Side-chain substitutions in a nanobody against a fungal A/B barrel protein

The target was a stress-response A/B barrel domain-containing protein from the fungal order Pleosporales. Its site was a largely helical surface with both charged and nonpolar side chains.

Target sequence: MPVFQVAFFKFKADADPAIIQEWLDISKTMPDKVPCVRSLKAGRPLGAYEHMAKGWDLAACVELDSAESATEFHEHPEHIRPRELCQQVCETQQTVSIVFETP

Starting nanobody sequence: EVQLVESGGGLVQPGGSLRLSCAASDYPVSDYASGWYRQAPGKGREFVAAILSSGKIYYADSVKGRFTISRDNSKNTVYLQMNSLRAEDTAVYYCAAFTAPDPFPTYWGQGTQVTVSS

Predicted structure:
Amino acid sequence: MPVFQVAFFKFKADADPAIIQEWLDISKTMPDKVPCVRSLKAGRPLGAYEHMAKGWDLAACVELDSAESATEFHEHPEHIRPRELCQQVCETQQTVSIVFETP
Amino acid sequence: EVQLVESGGGLVQPGGSLRLSCAASDYPVSDYASGWYRQAPGKGREFVAAILSSGKIYYADSVKGRFTISRDNSKNTVYLQMNSLRAEDTAVYYCAAFTAPDPFPTYWGQGTQVTVSS
Repeated sequence: MPVFQVAFFKFKADADPAIIQEWLDISKTMPDKVPCVRSLKAGRPLGAYEHMAKGWDLAACVELDSAESATEFHEHPEHIRPRELCQQVCETQQTVSIVFETP
Repeated sequence: EVQLVESGGGLVQPGGSLRLSCAASDYPVSDYASGWYRQAPGKGREFVAAILSSGKIYYADSVKGRFTISRDNSKNTVYLQMNSLRAEDTAVYYCAAFTAPDPFPTYWGQGTQVTVSS
């Protein structure tokens, strides 16, 4: 049963846009590098819809093979660089996420 | 807070062997991923090996067949057996531990020097 993890991030006030872009670029490579990751999509709120984002700066959605895959993805050696970049540019204590199955 | 203490480094001749140990405090090694990284002078940190909470193991291509990662849950320790050592393996070796439910914290040890030299 495929599983999704959706996360919302807030950027630090002094976040370097180049580091944010590097983070997004590397994150897009996760499906190619980590077998249990089926897809990864991330993006900033579209301008017409920013009022609905309630102050969140970025959303990511990761499709995974199974519930067990979420732990494998987060523990995977390829995920270390994205984690480090995230820690540089995000208020990581504010990140919220939900892991769920689709009916 | 998790503390990681590496040991087992030293000077060894090419072709020799060393076993590195990473003892963890307040961190059950069976519940989280652990790994070994290394850094040579003037170089960036390089992945060496990892053992995930599930027991799944990964190696860097440069060490496959020569290095073996393992863990001993009763001693709360992760090991790196390094065989057929080469001059290129000279580096400070760092143990790392990851908190699986928290995507953000990585814990690092202080490092142990491995020198492969005639």

In the starting model, the binder's second recognition loop, CDR2, lay against target Glu72, Glu75, His76 and Pro77. Its third loop, CDR3, reached target Glu75, Ile80 and Gln87, while its framework met target Pro77, Ile80 and Glu84. All structures and binding outcomes here were computed, and none was measured. Every substitution was in the binder, and each mutant was compared with the parent, the best design up to that point.

1. Asp31 to Tyr in CDR1, with Pro103 to Asn in CDR3, increased predicted affinity. Position 31 only grazed target Glu75 either way, but Asn103 settled against target Thr92, where proline had lacked a steady partner. Binder Thr99 also gained hydrogen bonds to target Glu75 and Arg83. Removing a rigid proline may have let the loop adjust, although this pair could not separate the two effects. Both substitutions were carried forward.

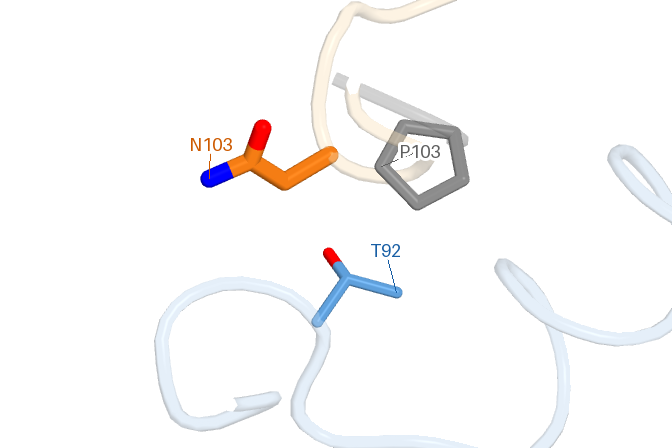
Pro103 to Asn is shown by target Thr92, with the old binder laid onto the new pose, the old side chain gray, the new one orange and the target blue. Only one of the repeated predictions is pictured each time, with dashes for its possible hydrogen bonds; the description keeps to bonds found in a majority of the models.

2. Tyr58 to Ile in CDR2 weakened the modelled interaction. Isoleucine still rested on target His76 and Pro77, but had no hydroxyl to keep tyrosine's hydrogen bond to target Glu72. Binder Thr99 also lost contact with target Glu75. Nonpolar packing alone seemed insufficient at position 58.

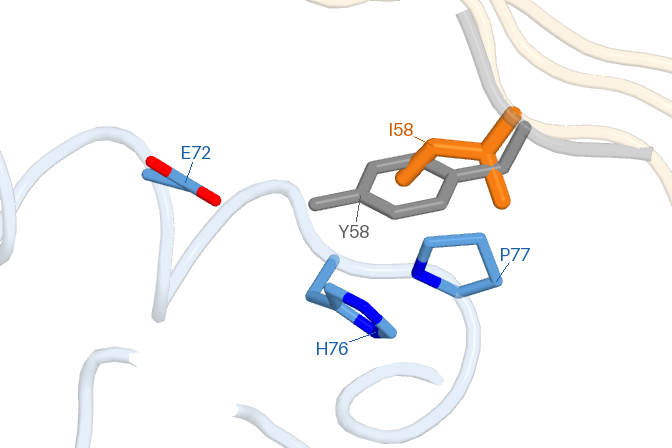
Tyr58 to Ile is shown with target Glu72, His76 and Pro77.

3. Phe98 to Gln and Asn103 to Pro, both in CDR3, left predicted affinity about the same. Gln98 kept phenylalanine's contact with target Ile80 and added hydrogen bonds to target Arg83 and the backbone of Glu75 and His76. Pro103 touched target Thr92 and Gln87, but binder Thr99 and Trp108 lost their bonds to target Glu75 and Glu84, respectively. Gains and losses may have cancelled, and the parent was retained.

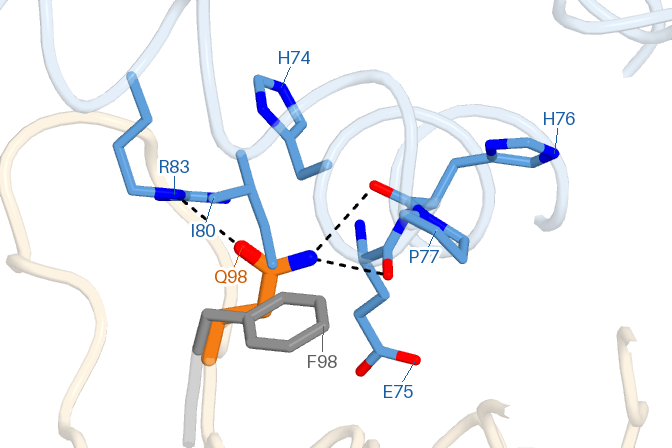
Phe98 to Gln is shown with target Glu75, His76, Ile80 and Arg83.

4. Tyr58 to Leu with Thr106 to Ser gave a predicted loss. Leucine, like isoleucine, covered target His76 and Pro77 without bonding to Glu72. Ser106 in CDR3 gained a hydrogen bond to target Arg83, but the pose shifted, and binder Phe98 and Thr99 lost contact with target Glu75.

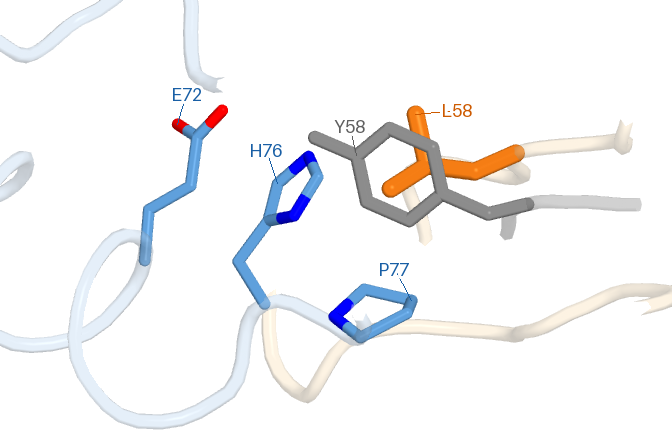
Tyr58 to Leu is shown with target Glu72, His76 and Pro77.

5. Leu52 to Val in CDR2 was predicted to be damaging. Leucine had spanned target Glu72 and Glu75, whereas the shorter valine reached only Glu75. The bond from binder Tyr58 to target Glu72 also disappeared, suggesting that leucine helped position that glutamate.

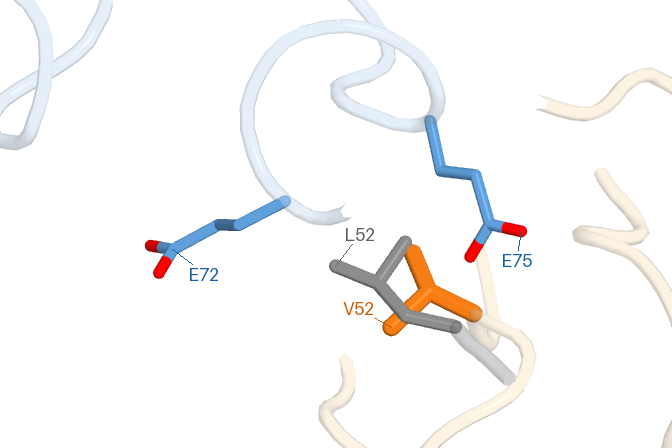
Leu52 to Val is shown with target Glu72 and Glu75.

6. Asn103 to Pro, on its own, decreased predicted affinity. The contact with target Thr92 vanished, as did the bonds from binder Thr99 and Trp108 to target Glu75 and Glu84. This reversal showed that Asn103 mattered in the first mutant, perhaps because proline's ring restricted the CDR3 backbone.

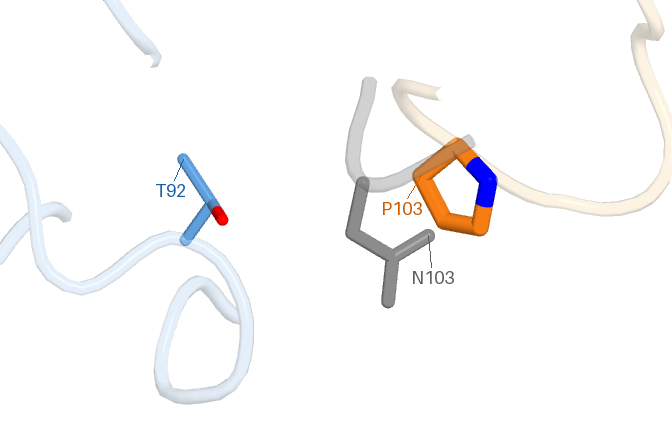
Asn103 to Pro is shown with target Thr92.

7. Ser53 to Thr with Asn103 to Pro produced a large predicted loss. Ser53 in CDR2 had held target Glu75 through both backbone and side-chain hydrogen bonds. The mutant could not be placed reliably, so its contacts were unknown. Since Pro103 alone had cost less, threonine's extra methyl group may have crowded a tight site.

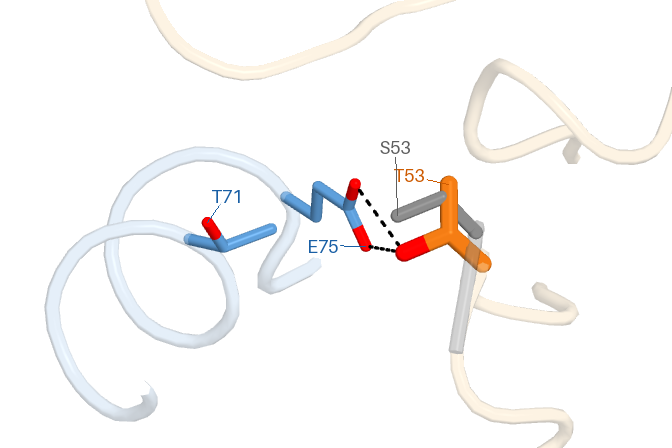
Ser53 to Thr is shown with target Thr71 and Glu75.

8. With Tyr58 to His and Thr99 to Arg, the modelled interface deteriorated. His58 touched target Pro77 but no longer Glu72 or His76. Arg99 in CDR3 kept the backbone bond to target Arg83 while giving up threonine's hydrogen bond and packing with Glu75. Either substitution could have been responsible.

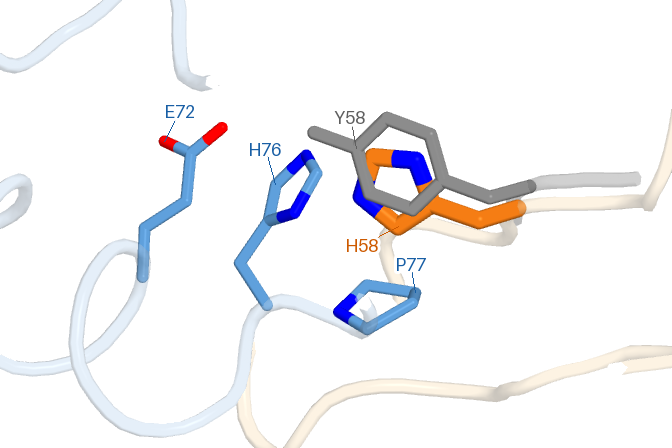
Tyr58 to His is shown with target Glu72, His76 and Pro77.

9. Phe98 to Arg made the modelled interaction weaker. Arginine stayed against target Ile80 and bonded to the backbone of His74, but brought its positive charge close to target Arg83. Repulsion, along with the lost contact between binder Thr99 and target Glu75, plausibly outweighed the new bond.

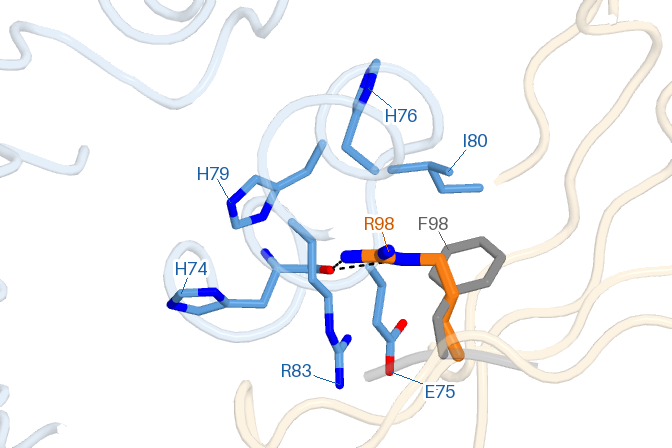
Phe98 to Arg is shown with target His74, Glu75, Ile80 and Arg83.

10. Ala33 to Ser in CDR1, together with Asn103 to Leu, lowered predicted affinity. Ser33 preserved alanine's packing on target Glu75 and added a bond to its backbone. Leu103, however, lost target Thr92, and binder Thr99 and Phe104 lost bonds to target Glu75 and Gln87. The disturbance to CDR3 may have hidden any benefit of serine.

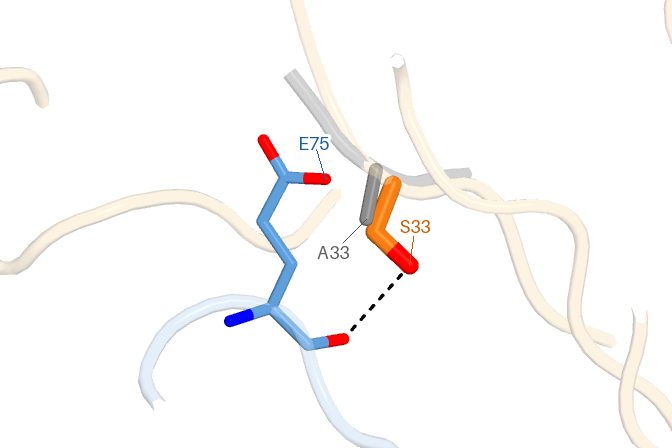
Ala33 to Ser is shown with target Glu75.

11. Ser53 to Arg was predicted to be severely damaging. No dependable pose emerged to compare with serine's two hydrogen bonds to target Glu75. Although arginine's charge complements glutamate, its bulk probably did not suit so close an approach.

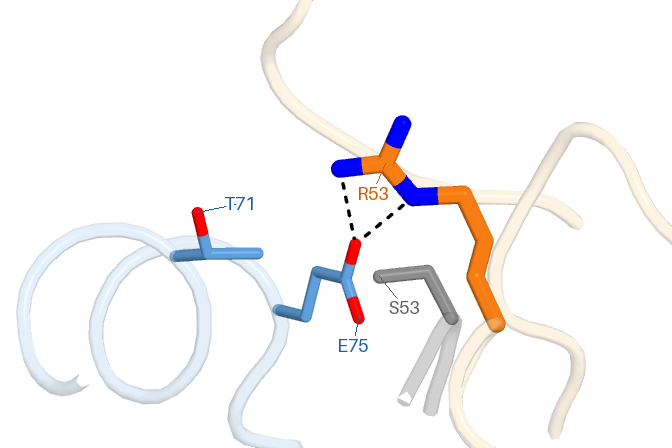
Ser53 to Arg is shown with target Thr71 and Glu75.

12. Asp102 to Leu and Pro105 to Asp, both in CDR3, brought a predicted loss. Nonpolar Leu102 gave up aspartate's hydrogen bond to target His74 and found no lasting replacement. Asp105 bonded to target Gln87, which proline had only brushed, but binder Phe98 and Thr99 lost contact with target Glu75.

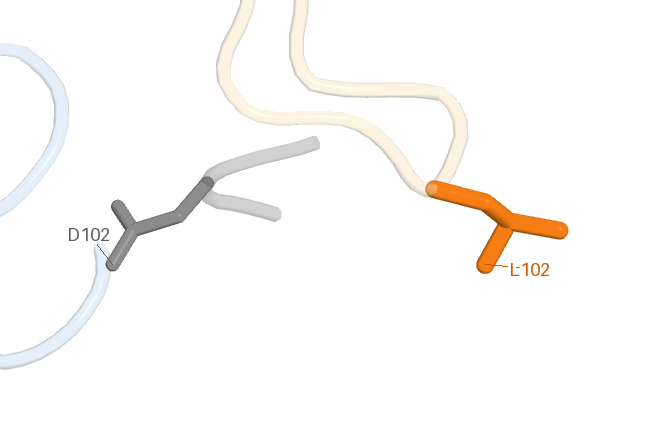
Asp102 to Leu is shown with the old binder laid onto the new pose and no target residue near enough to draw.

13. Phe98 to Gln, this time alone, strengthened the modelled interaction. Glutamine kept the packing against target Glu75 and Ile80 and added hydrogen bonds to target Arg83 and the backbone of Glu75 and His76. A neutral amide seemed to suit this polar spot, even though binder Phe104 and Trp108 lost hydrogen bonds. Pro103 had probably masked the benefit in mutant 3. Gln98 joined Tyr31 and Asn103 in the new parent.

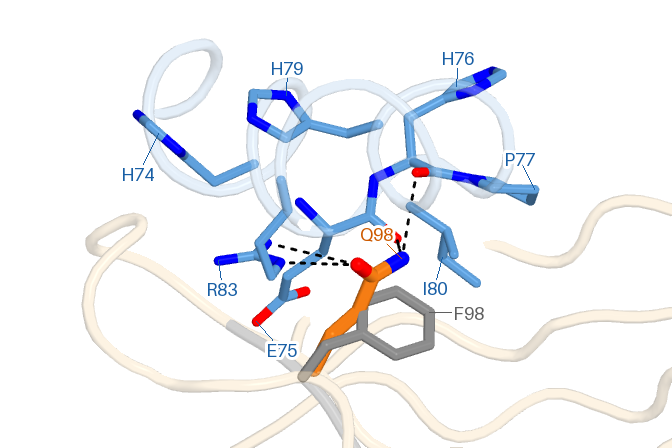
Phe98 to Gln is shown with target Glu75, His76, Ile80 and Arg83.

14. Pro28 to Ile in CDR1 sharply decreased predicted affinity. Neither residue had a steady target partner, so direct contacts did not explain the result. Binder Gln98 lost its bonds to the target backbone, and binder Thr99 its bond to target Arg83. Proline may have held CDR1 in a shape that supported CDR3.

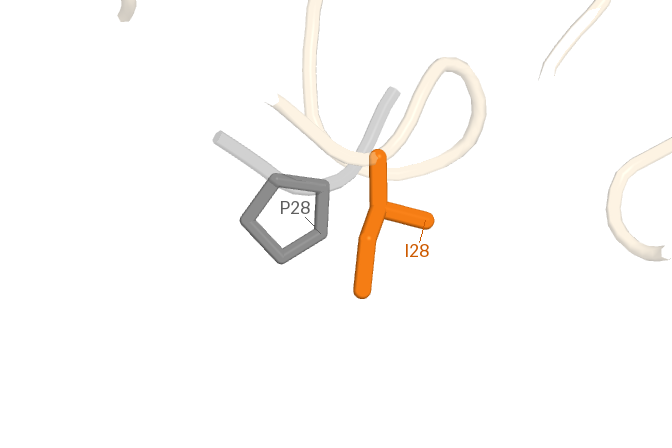
Pro28 to Ile is shown with no target residue near enough to draw.

15. Ser53 to Arg combined with Tyr58 to His made the modelled interaction much weaker. Here Arg53 kept the backbone bond to target Glu75 and formed a salt bridge with it, while His58 only skimmed tyrosine's partners, target Glu72, His76 and Pro77. A salt bridge evidently did not make up for replacing both residues.

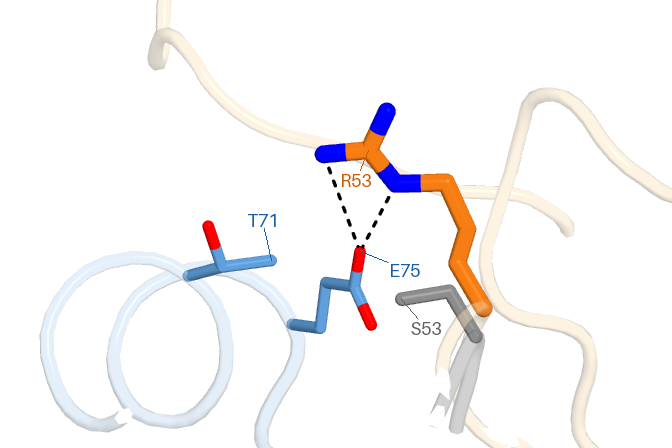
Ser53 to Arg is shown with target Thr71 and Glu75.

16. After Pro105 to Glu, the modelled interface deteriorated. Glutamate turned a faint contact with target Gln87 into a hydrogen bond, but binder Thr99 and Pro101 lost their backbone bonds to target Arg83. Proline's value here probably lay in shaping the loop.

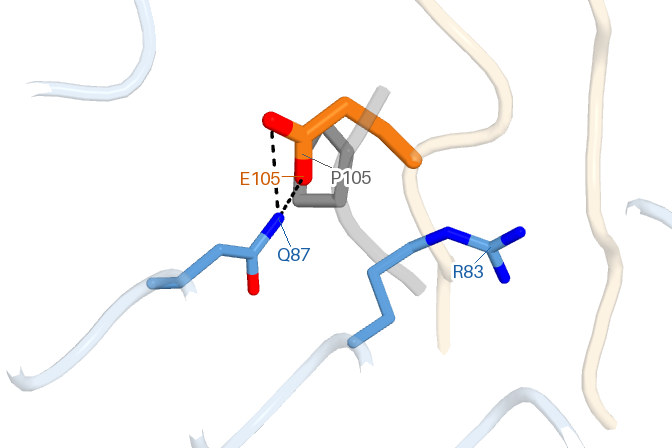
Pro105 to Glu is shown with target Arg83 and Gln87.

17. Thr99 to Phe with Asp102 to Gln gave a predicted gain. Phe99 retained the backbone bond to target Arg83. Gln102 gave up aspartate's hydrogen bonds to target His74 and His79 and its salt bridge with Arg83, but stayed against His74 and bonded through its backbone to target Gln87. Binder Gln98 exchanged its earlier bonds for one to the backbone of target His74. These contacts did not clearly explain the gain, and neither substitution was tested alone. Both were kept.

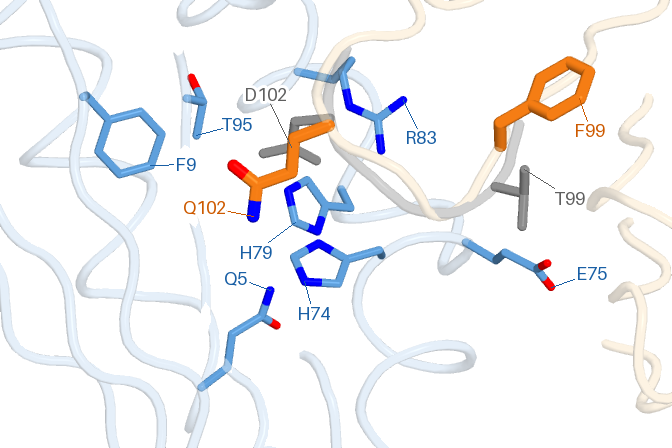
Asp102 to Gln and Thr99 to Phe are shown with target residues including His74, Glu75, His79 and Arg83.

Mutant 17 was the best design, with a large predicted gain over the start. It carried Asp31 to Tyr, Phe98 to Gln, Thr99 to Phe, Asp102 to Gln and Pro103 to Asn, and its interface was modelled with confidence.

Final sequence: EVQLVESGGGLVQPGGSLRLSCAASDYPVSYYASGWYRQAPGKGREFVAAILSSGKIYYADSVKGRFTISRDNSKNTVYLQMNSLRAEDTAVYYCAAQFAPQNFPTYWGQGTQVTVSS

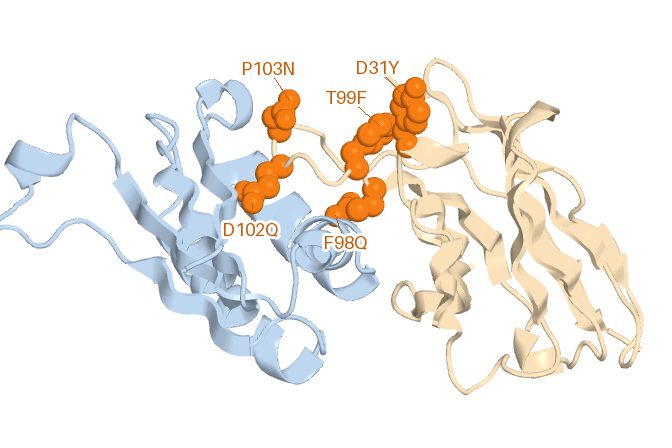
The whole final complex is shown with the target pale blue, the binder pale orange and the substituted side chains as orange spheres.

Overall, the predictions favored a binder whose CDR2 fitted closely around target Glu72 and Glu75. That meant a small serine at 53, a leucine at 52 long enough to reach both glutamates, and a tyrosine at 58 that bonded to Glu72 while covering target His76 and Pro77. Binder Lys56, Phe47 and Tyr37 met target Glu72, Pro77 and Ile80, respectively, but were never varied.

In CDR3, the predictions favored neutral, polar glutamine at 98, asparagine at 103 beside target Thr92 and Gln93, and Phe99 with Gln102 as a pair, with the loop's backbone bonding to target Arg83 and Gln87. They disfavored larger residues at binder position 53, loss of the tyrosine at 58, positive charge at 98, proline at 103, and replacement of Pro28 or Pro105. A new hydrogen bond or salt bridge often brought no predicted gain when neighboring contacts were lost with it.